User: The target is RimL, of the acetyltransferase family that includes N-acetylases of ribosomal proteins.

Target sequence: MLMVGKGVVEWVASKTSEFNGFGTDIGIGWAKNGQLVAGVAYANWNGVNVECHIASDGSRSWLTRRYLWTILDYPFNQLKCQRITACVVESNRDSARFVKHLGFILEARLKDAHPTGDILIFCLKRQNCRFLQMRIHHEKLAA

Starting minibinder: FSEEEDEEDVEIIEEADKIKKKALKEFKKRGLSVEEAKELFKKRVLDKGITDKFDLNWAIDDLADIYEELIQ

Predicted structure:
Amino acid sequence: MLMVGKGVVEWVASKTSEFNGFGTDIGIGWAKNGQLVAGVAYANWNGVNVECHIASDGSRSWLTRRYLWTILDYPFNQLKCQRITACVVESNRDSARFVKHLGFILEARLKDAHPTGDILIFCLKRQNCRFLQMRIHHEKLAA
Amino acid sequence: FSEEEDEEDVEIIEEADKIKKKALKEFKKRGLSVEEAKELFKKRVLDKGITDKFDLNWAIDDLADIYEELIQ
């Protein structure tokens, strides 16, 4: 079930050991039995890019079509970004594999930038996001 | 999207993940190459009727990444 707001951002910060948070209250998460299992915090939007900070509990039950569409529709279609940046702590291997499989490409590695290792900086450009058409295509067929 | 579609998605995802975990243990014992592991895993997922290509490609790539590390 979708969950939004500051509580999601706080959950992501706790999962990634971010002491000061991300400077945002905008988060989109997925909950199972009232507990968050995945979340994305969106920070530092400048009209072209937004930073995404991603965390999960290691389960895969959050990979629903609804959640995947929602977390990508927001930055690309609502914030009008041309690209998004995903910041993933290296020790969170599931999240790193997740963003790679979404089509994110590793752009930079910040060595020793986190208490548990490196910070990986991934990029996804709008033209490479295959998920934006799931809801639009469905709505076209219904019209 | 409906709550029923969400539940269907979860079931497919969890079944594929269960197949992957079992397969990784077996494939290492059998000494399969990464390509052999990818092909056999793909067959098993398809035999279960999981036809969402996004989920299948994700699952295959994820298995390949994990297995490659496992056999090094």

Model: All structures and binding outcomes here are computed predictions, not measurements.

User: What happens with F1Y and E5Y in the binder?

Model: The pair is predicted to be severely damaging. In the starting design, our baseline, binder Phe1 lies in a loop against target Arg65, Arg66 and Trp69, while Glu5 in helix 1 only grazes Arg65. The variant cannot be placed reliably on the target, and neither mutation can be singled out.

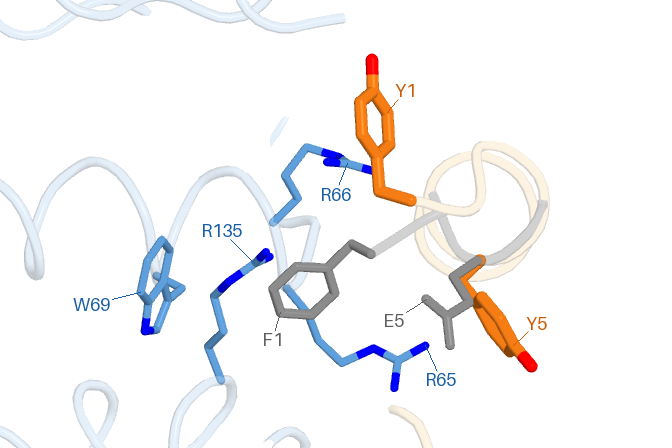
F1Y and E5Y overlaid on the baseline pose near target Arg65, Arg66, Trp69 and Arg135, with old side chains gray, new ones orange and target residues blue. Here and below, any dashes link polar atoms that lie close in one sampled model; a bond that most other predictions lack is treated as absent in the text.

User: What about F1M with W58Q?

Model: The calculation strongly disfavors this variant and finds no dependable binding position. Binder Trp58, in helix 3, normally rests against target Leu63, Phe98 and His101. A smaller, polar glutamine probably covers that largely hydrophobic patch poorly, though F1M may also contribute.

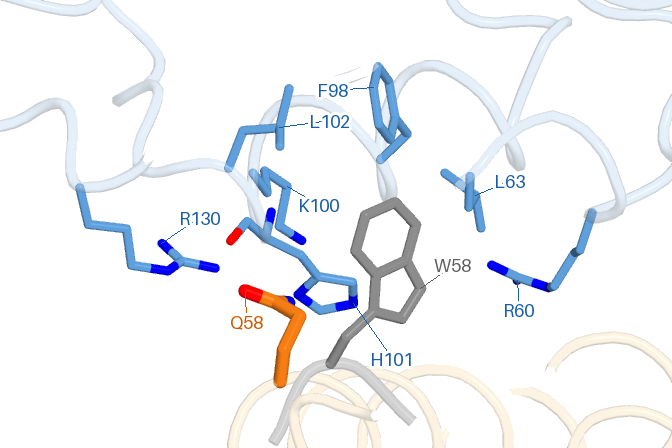
W58Q overlaid on the baseline pose, with target residues including Leu63, Phe98 and His101.

User: And E5V alone?

Model: It is predicted to destabilize the complex greatly, leaving the binder's placement uncertain. The marginal contact between binder Glu5 and target Arg65 doesn't explain so large an effect. Losing negative charge near a basic surface may matter, as may valine's low helix propensity.

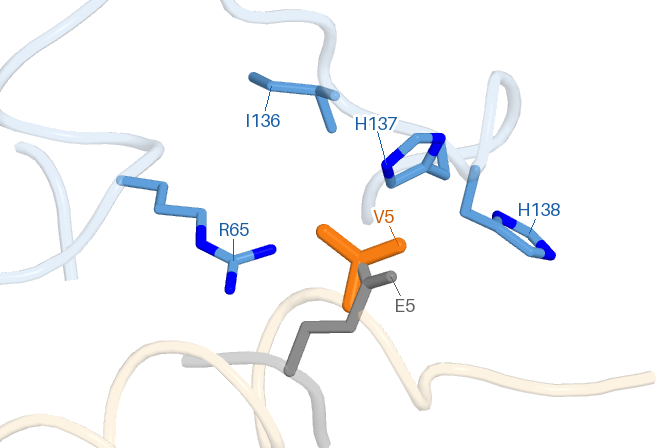
E5V near target Arg65, Ile136, His137 and His138.

User: How do D6W and D62L fare?

Model: Together they are computed to be highly unfavorable. In the baseline, binder Asp6 in helix 1 touches target Trp30 and forms a salt bridge with Arg66, while binder Asp62 in helix 3 pairs with target Arg60 and Arg97. Hydrophobic replacements cannot make those bridges, which may be why no clear bound arrangement emerges.

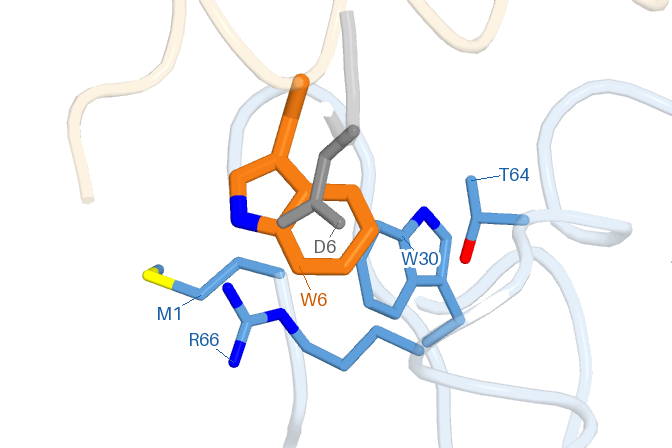
D6W overlaid on the baseline pose near target Met1, Trp30, Thr64 and Arg66.

User: What do D9S and I13T do?

Model: They are predicted to diminish binding, and the new contacts are uncertain. Binder Asp9 engages target Arg65 through both a salt bridge and a hydrogen bond to its backbone. One turn along helix 1, Ile13 meets target Arg60 and Leu63. Serine lacks the charge and threonine offers less nonpolar surface, so either could be responsible.

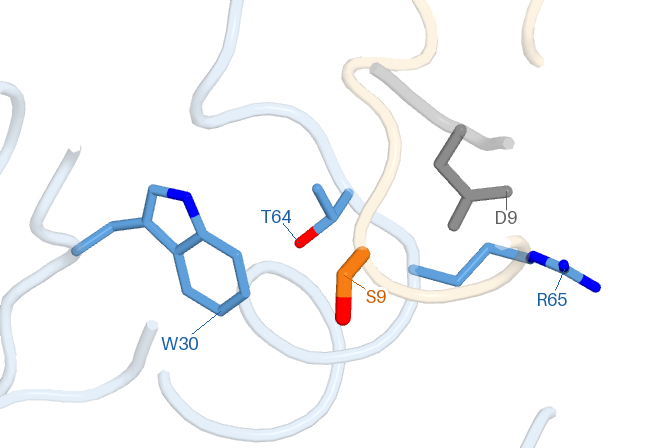
D9S overlaid on the baseline pose near target Trp30, Thr64 and Arg65.

User: How about D6Q with F54V?

Model: This combination is predicted to be very damaging, with no trustworthy model of the complex. Binder Phe54 in helix 3 has no consistent target contact in the baseline, whereas glutamine at position 6 removes the charge that pairs with target Arg66. Both variants lacking Asp6 do badly, suggesting that the acid matters, but each carries another mutation.

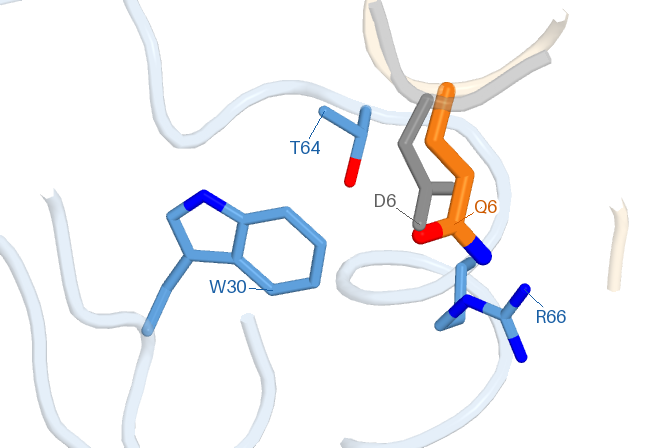
D6Q overlaid on the baseline pose near target Trp30, Thr64 and Arg66.

User: What comes of D9E and D55N?

Model: They are predicted to boost binding, and this variant becomes the baseline. Binder Glu9 keeps the aspartate's interactions with target Thr64 and Arg65. In helix 3, Asn55 brushes Arg65, where Asp55 had no regular partner.

Elsewhere, binder Asp52 gains a salt bridge to target Arg65, binder Phe54 settles against that same arginine, and binder Trp58 reaches target Leu68. The longer acid or the neutral amide may let the binder seat more closely, but their effects cannot be separated.

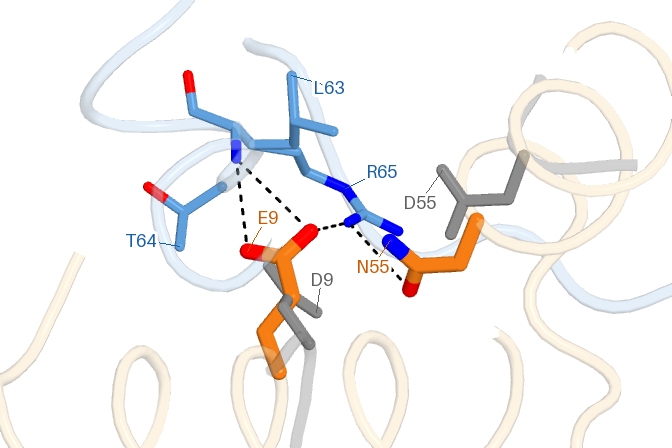
D9E and D55N beside target Leu63, Thr64 and Arg65.

User: What does K53Y do on that background?

Model: It is disfavored by the calculation. Binder Lys53 in helix 3 lies along target Glu139 and Leu141, with a hydrogen bond between its backbone and that of Glu139. Tyrosine retains only the Leu141 contact. Its bulky, uncharged ring may fit poorly beside the glutamate and pull the backbones apart.

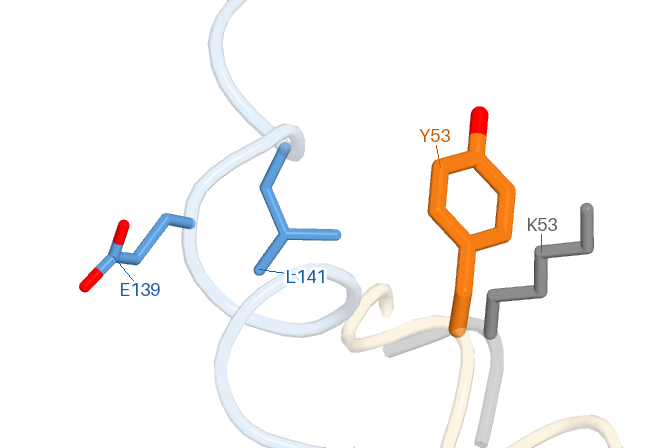
K53Y beside target Glu139 and Leu141.

User: And K20Q?

Model: The mutation is predicted to be tolerated, with essentially no change, so the baseline keeps Lys20. Glutamine removes a positive charge on helix 1 close to target Arg60, and binder Asp17 gains a salt bridge to that arginine. However, binder Asp61 loses contact with target His101, possibly offsetting any benefit.

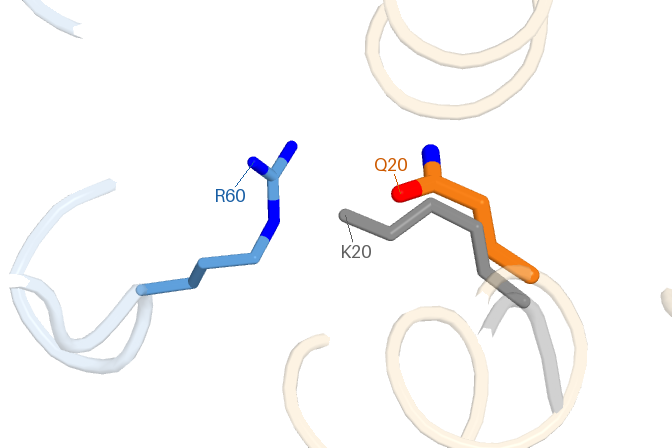
K20Q near target Arg60.

User: What about T51W with E69W?

Model: These are predicted to diminish binding sharply, and no reliable placement is found. Binder Thr51, in a loop, shares a backbone hydrogen bond with target Leu141, while Glu69 in helix 3 bridges to target Arg93 and Arg97. Tryptophan could crowd the first site and cannot supply the charge at the second.

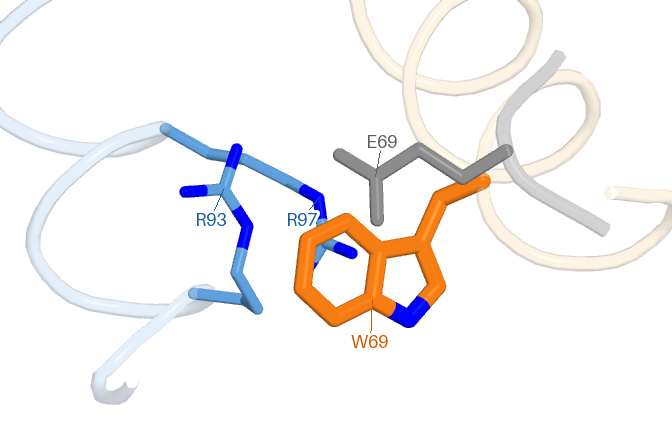
E69W overlaid on the baseline pose near target Arg93 and Arg97.

User: How does F1P fare?

Model: It is computed to be about neutral and is not carried forward. Binder Phe1 leans on target Arg65 and Arg66, with a backbone hydrogen bond to the latter, while proline makes no lasting contact. Those terminal interactions therefore seem dispensable in this baseline.

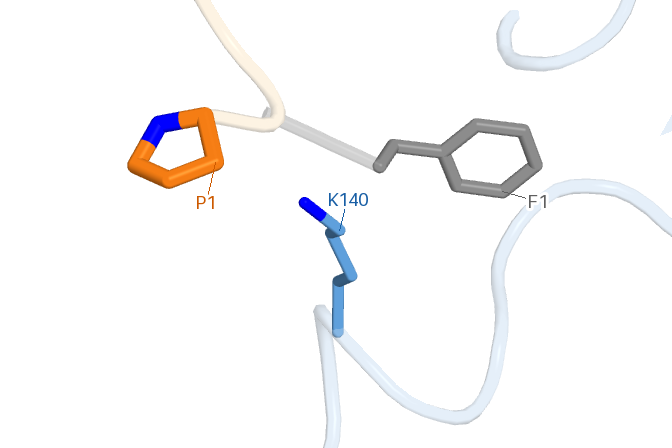
F1P, with the earlier binder overlaid on the new pose and target Lys140 drawn.

User: What if E9D is combined with E69L?

Model: That is predicted to destabilize the complex. Binder Asp9 keeps its salt bridge and hydrogen bond to target Arg65 but no longer nestles against it, and binder Leu69 gives up the bridges to target Arg93 and Arg97. Among other shifts, binder Glu14 parts from target Lys32 and Ser61, while binder Asp17 pairs with target Arg60. Shorter reach at position 9 and lost charge at 69 are both plausible causes.

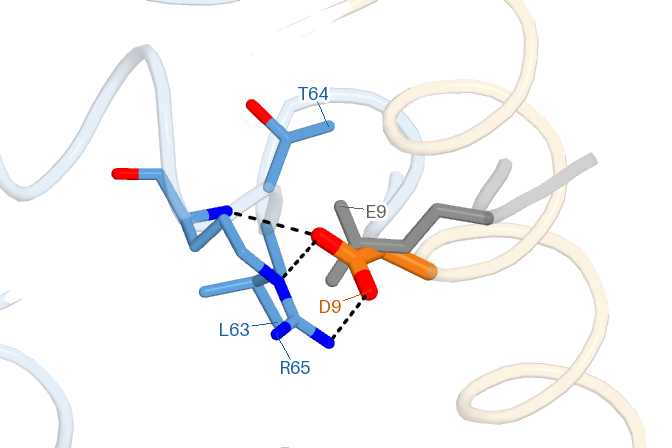
E9D beside target Leu63, Thr64 and Arg65.

User: And V10I with K53R?

Model: The pair is predicted to be tolerated without real gain, so the baseline stands. In helix 1, Ile10 sits more firmly against target Thr64 than valine does. Binder Arg53 preserves the lysine's contacts and adds a salt bridge to target Glu139. Extra contacts evidently need not improve the prediction.

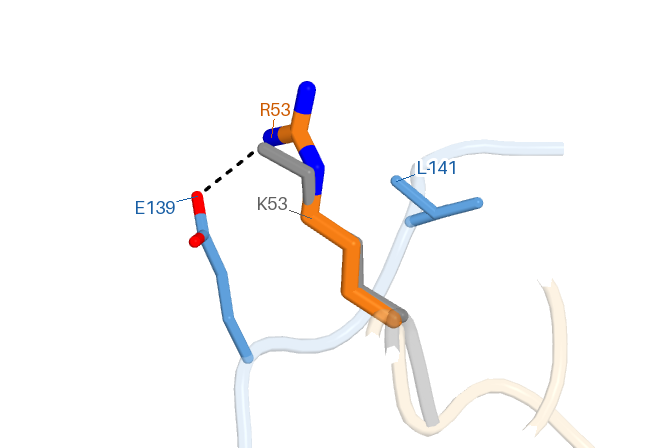
K53R beside target Glu139 and Leu141.

User: What does V45A do?

Model: The calculation favors it, and it joins the baseline. Neither valine nor alanine at this position in binder helix 2 stays in touch with the target, so contacts don't explain the result. Alanine's greater helix propensity might help the binder's own fold.

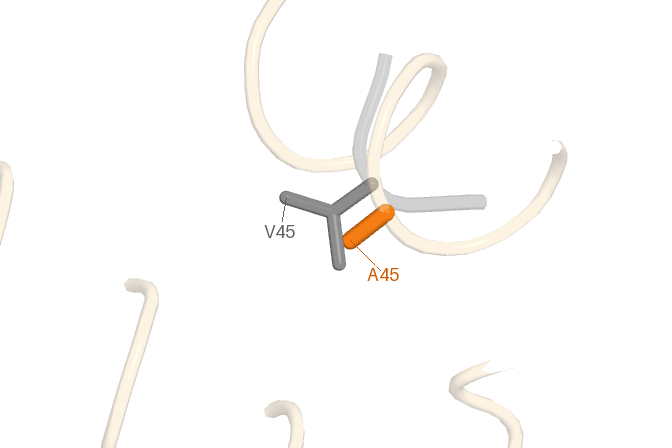
V45A, with no target residue close enough to be drawn.

User: How about E3Q?

Model: Binding is predicted to stay much the same, and Glu3 is retained. Glutamine at this helix 1 position lies against target Met1, which glutamate only skims, but the closer contact appears to count for little.

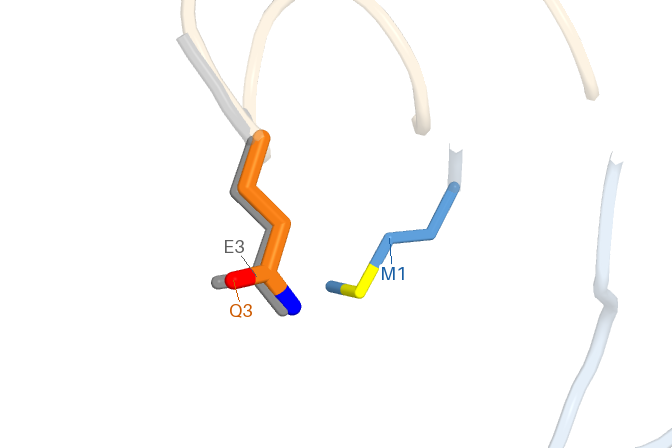
E3Q beside target Met1.

User: What happens with E14K and D65E?

Model: This variant is computed to be strongly unfavorable. In helix 1, Glu14 forms a salt bridge with target Lys32 and touches Ser61, whereas lysine puts positive charge next to Lys32. In helix 3, Glu65 contacts target Arg97 and abandons the aspartate's hydrogen bond to His101. Charge repulsion is a likely cause, although both mutations may contribute.

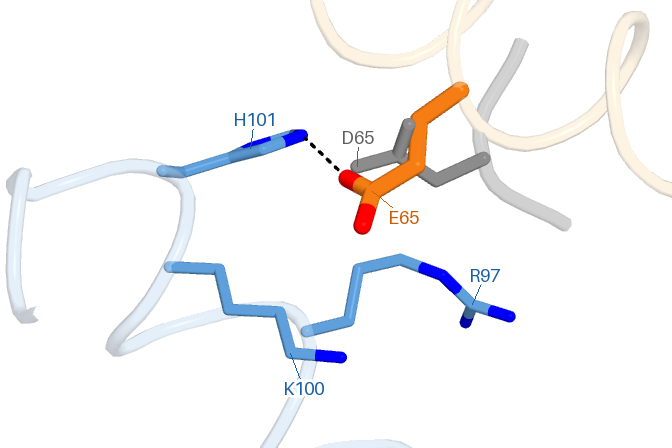
D65E near target Arg97, Lys100 and His101.

User: And F1Y with D61K?

Model: The combination is predicted to be advantageous and becomes the baseline. Binder Tyr1 stays against target Arg65 and Arg66 and trades Ile136 for His138. In helix 3, Lys61 rests on target His101, which Asp61 hardly reaches. Binder Lys53 also gains a salt bridge to target Glu139, while binder Asp65 loses its hydrogen bond to His101.

Lysine's longer chain or tyrosine's polar ring tip may suit the neighboring histidines, but neither is tested alone. The result also points to E5Y as the likelier problem in the first variant, albeit on a different background.

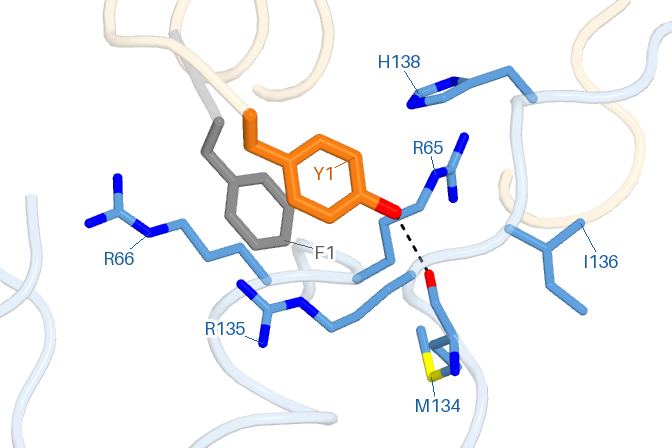
F1Y among target residues including Arg65, Arg66, Ile136 and His138.

User: What about E14R with K20R?

Model: They are predicted to destabilize the complex severely. Binder Arg14 replaces the salt bridge to target Lys32 with a like-charge encounter, while binder Arg20 remains positive beside target Arg60. Farther away, binder Thr51, Asp52 and Lys53 lose their hydrogen bonds to target Leu141, His138 and Glu139, respectively. Both variants with a positive residue at position 14 fare very poorly, which implicates the charge reversal without isolating it.

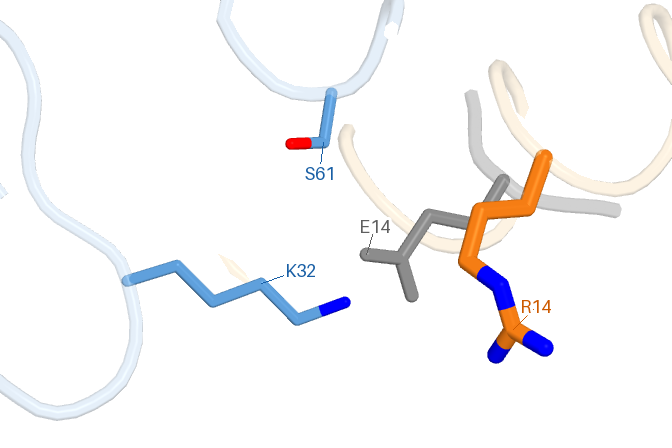
E14R near target Lys32 and Ser61.

User: Which design comes out best overall?

Model: The one carrying F1Y, D9E, V45A, D55N and D61K. It is computed to be far more favorable than the start, and its interface is modelled with confidence.

Final sequence: YSEEEDEEEVEIIEEADKIKKKALKEFKKRGLSVEEAKELFKKRALDKGITDKFNLNWAIKDLADIYEELIQ

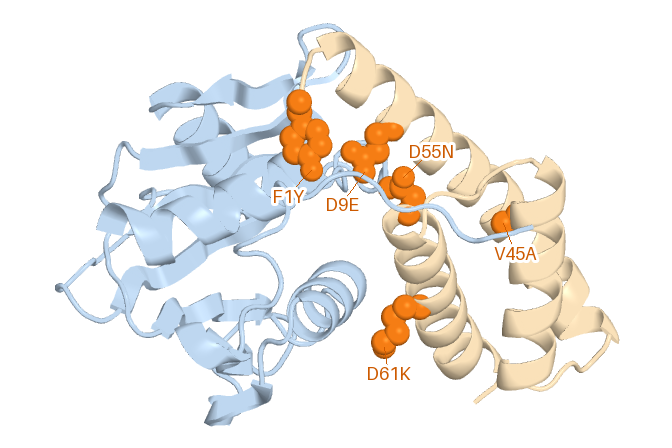
The whole final complex, with the target pale blue, the binder pale orange and side chains that differ from the start as orange spheres.

User: So what does this target want from a binder?

Model: The predictions favor acidic side chains facing the target's basic ones: binder Asp6 with target Arg66, Glu9 and Asp52 with Arg65, Glu14 with Lys32, Asp62 with Arg60, and Glu69 with Arg93 and Arg97. Much of this support comes from paired mutations, so individual contributions remain uncertain.

They also favor aromatic cover for the hydrophobic patch. Binder Trp58 meets target Leu63, Leu68, Phe98, His101, Leu102 and Phe131, flanked by binder Phe54 and the aliphatic Ile13. Binder residues 51 to 53 hydrogen-bond along the target loop from His138 to Leu141, with lysine or arginine suiting position 53. Ala45 appears to help indirectly, while Asn55 is favored together with Glu9, and Tyr1 together with Lys61.

The calculations argue against positive charge at binder position 14, hydrophobic replacements for the interface acids or Glu5, a smaller polar residue at 58, and tyrosine at 53. Positions 1, 3, 10 and 20 appear more forgiving, and an added contact alone does not ensure better predicted binding.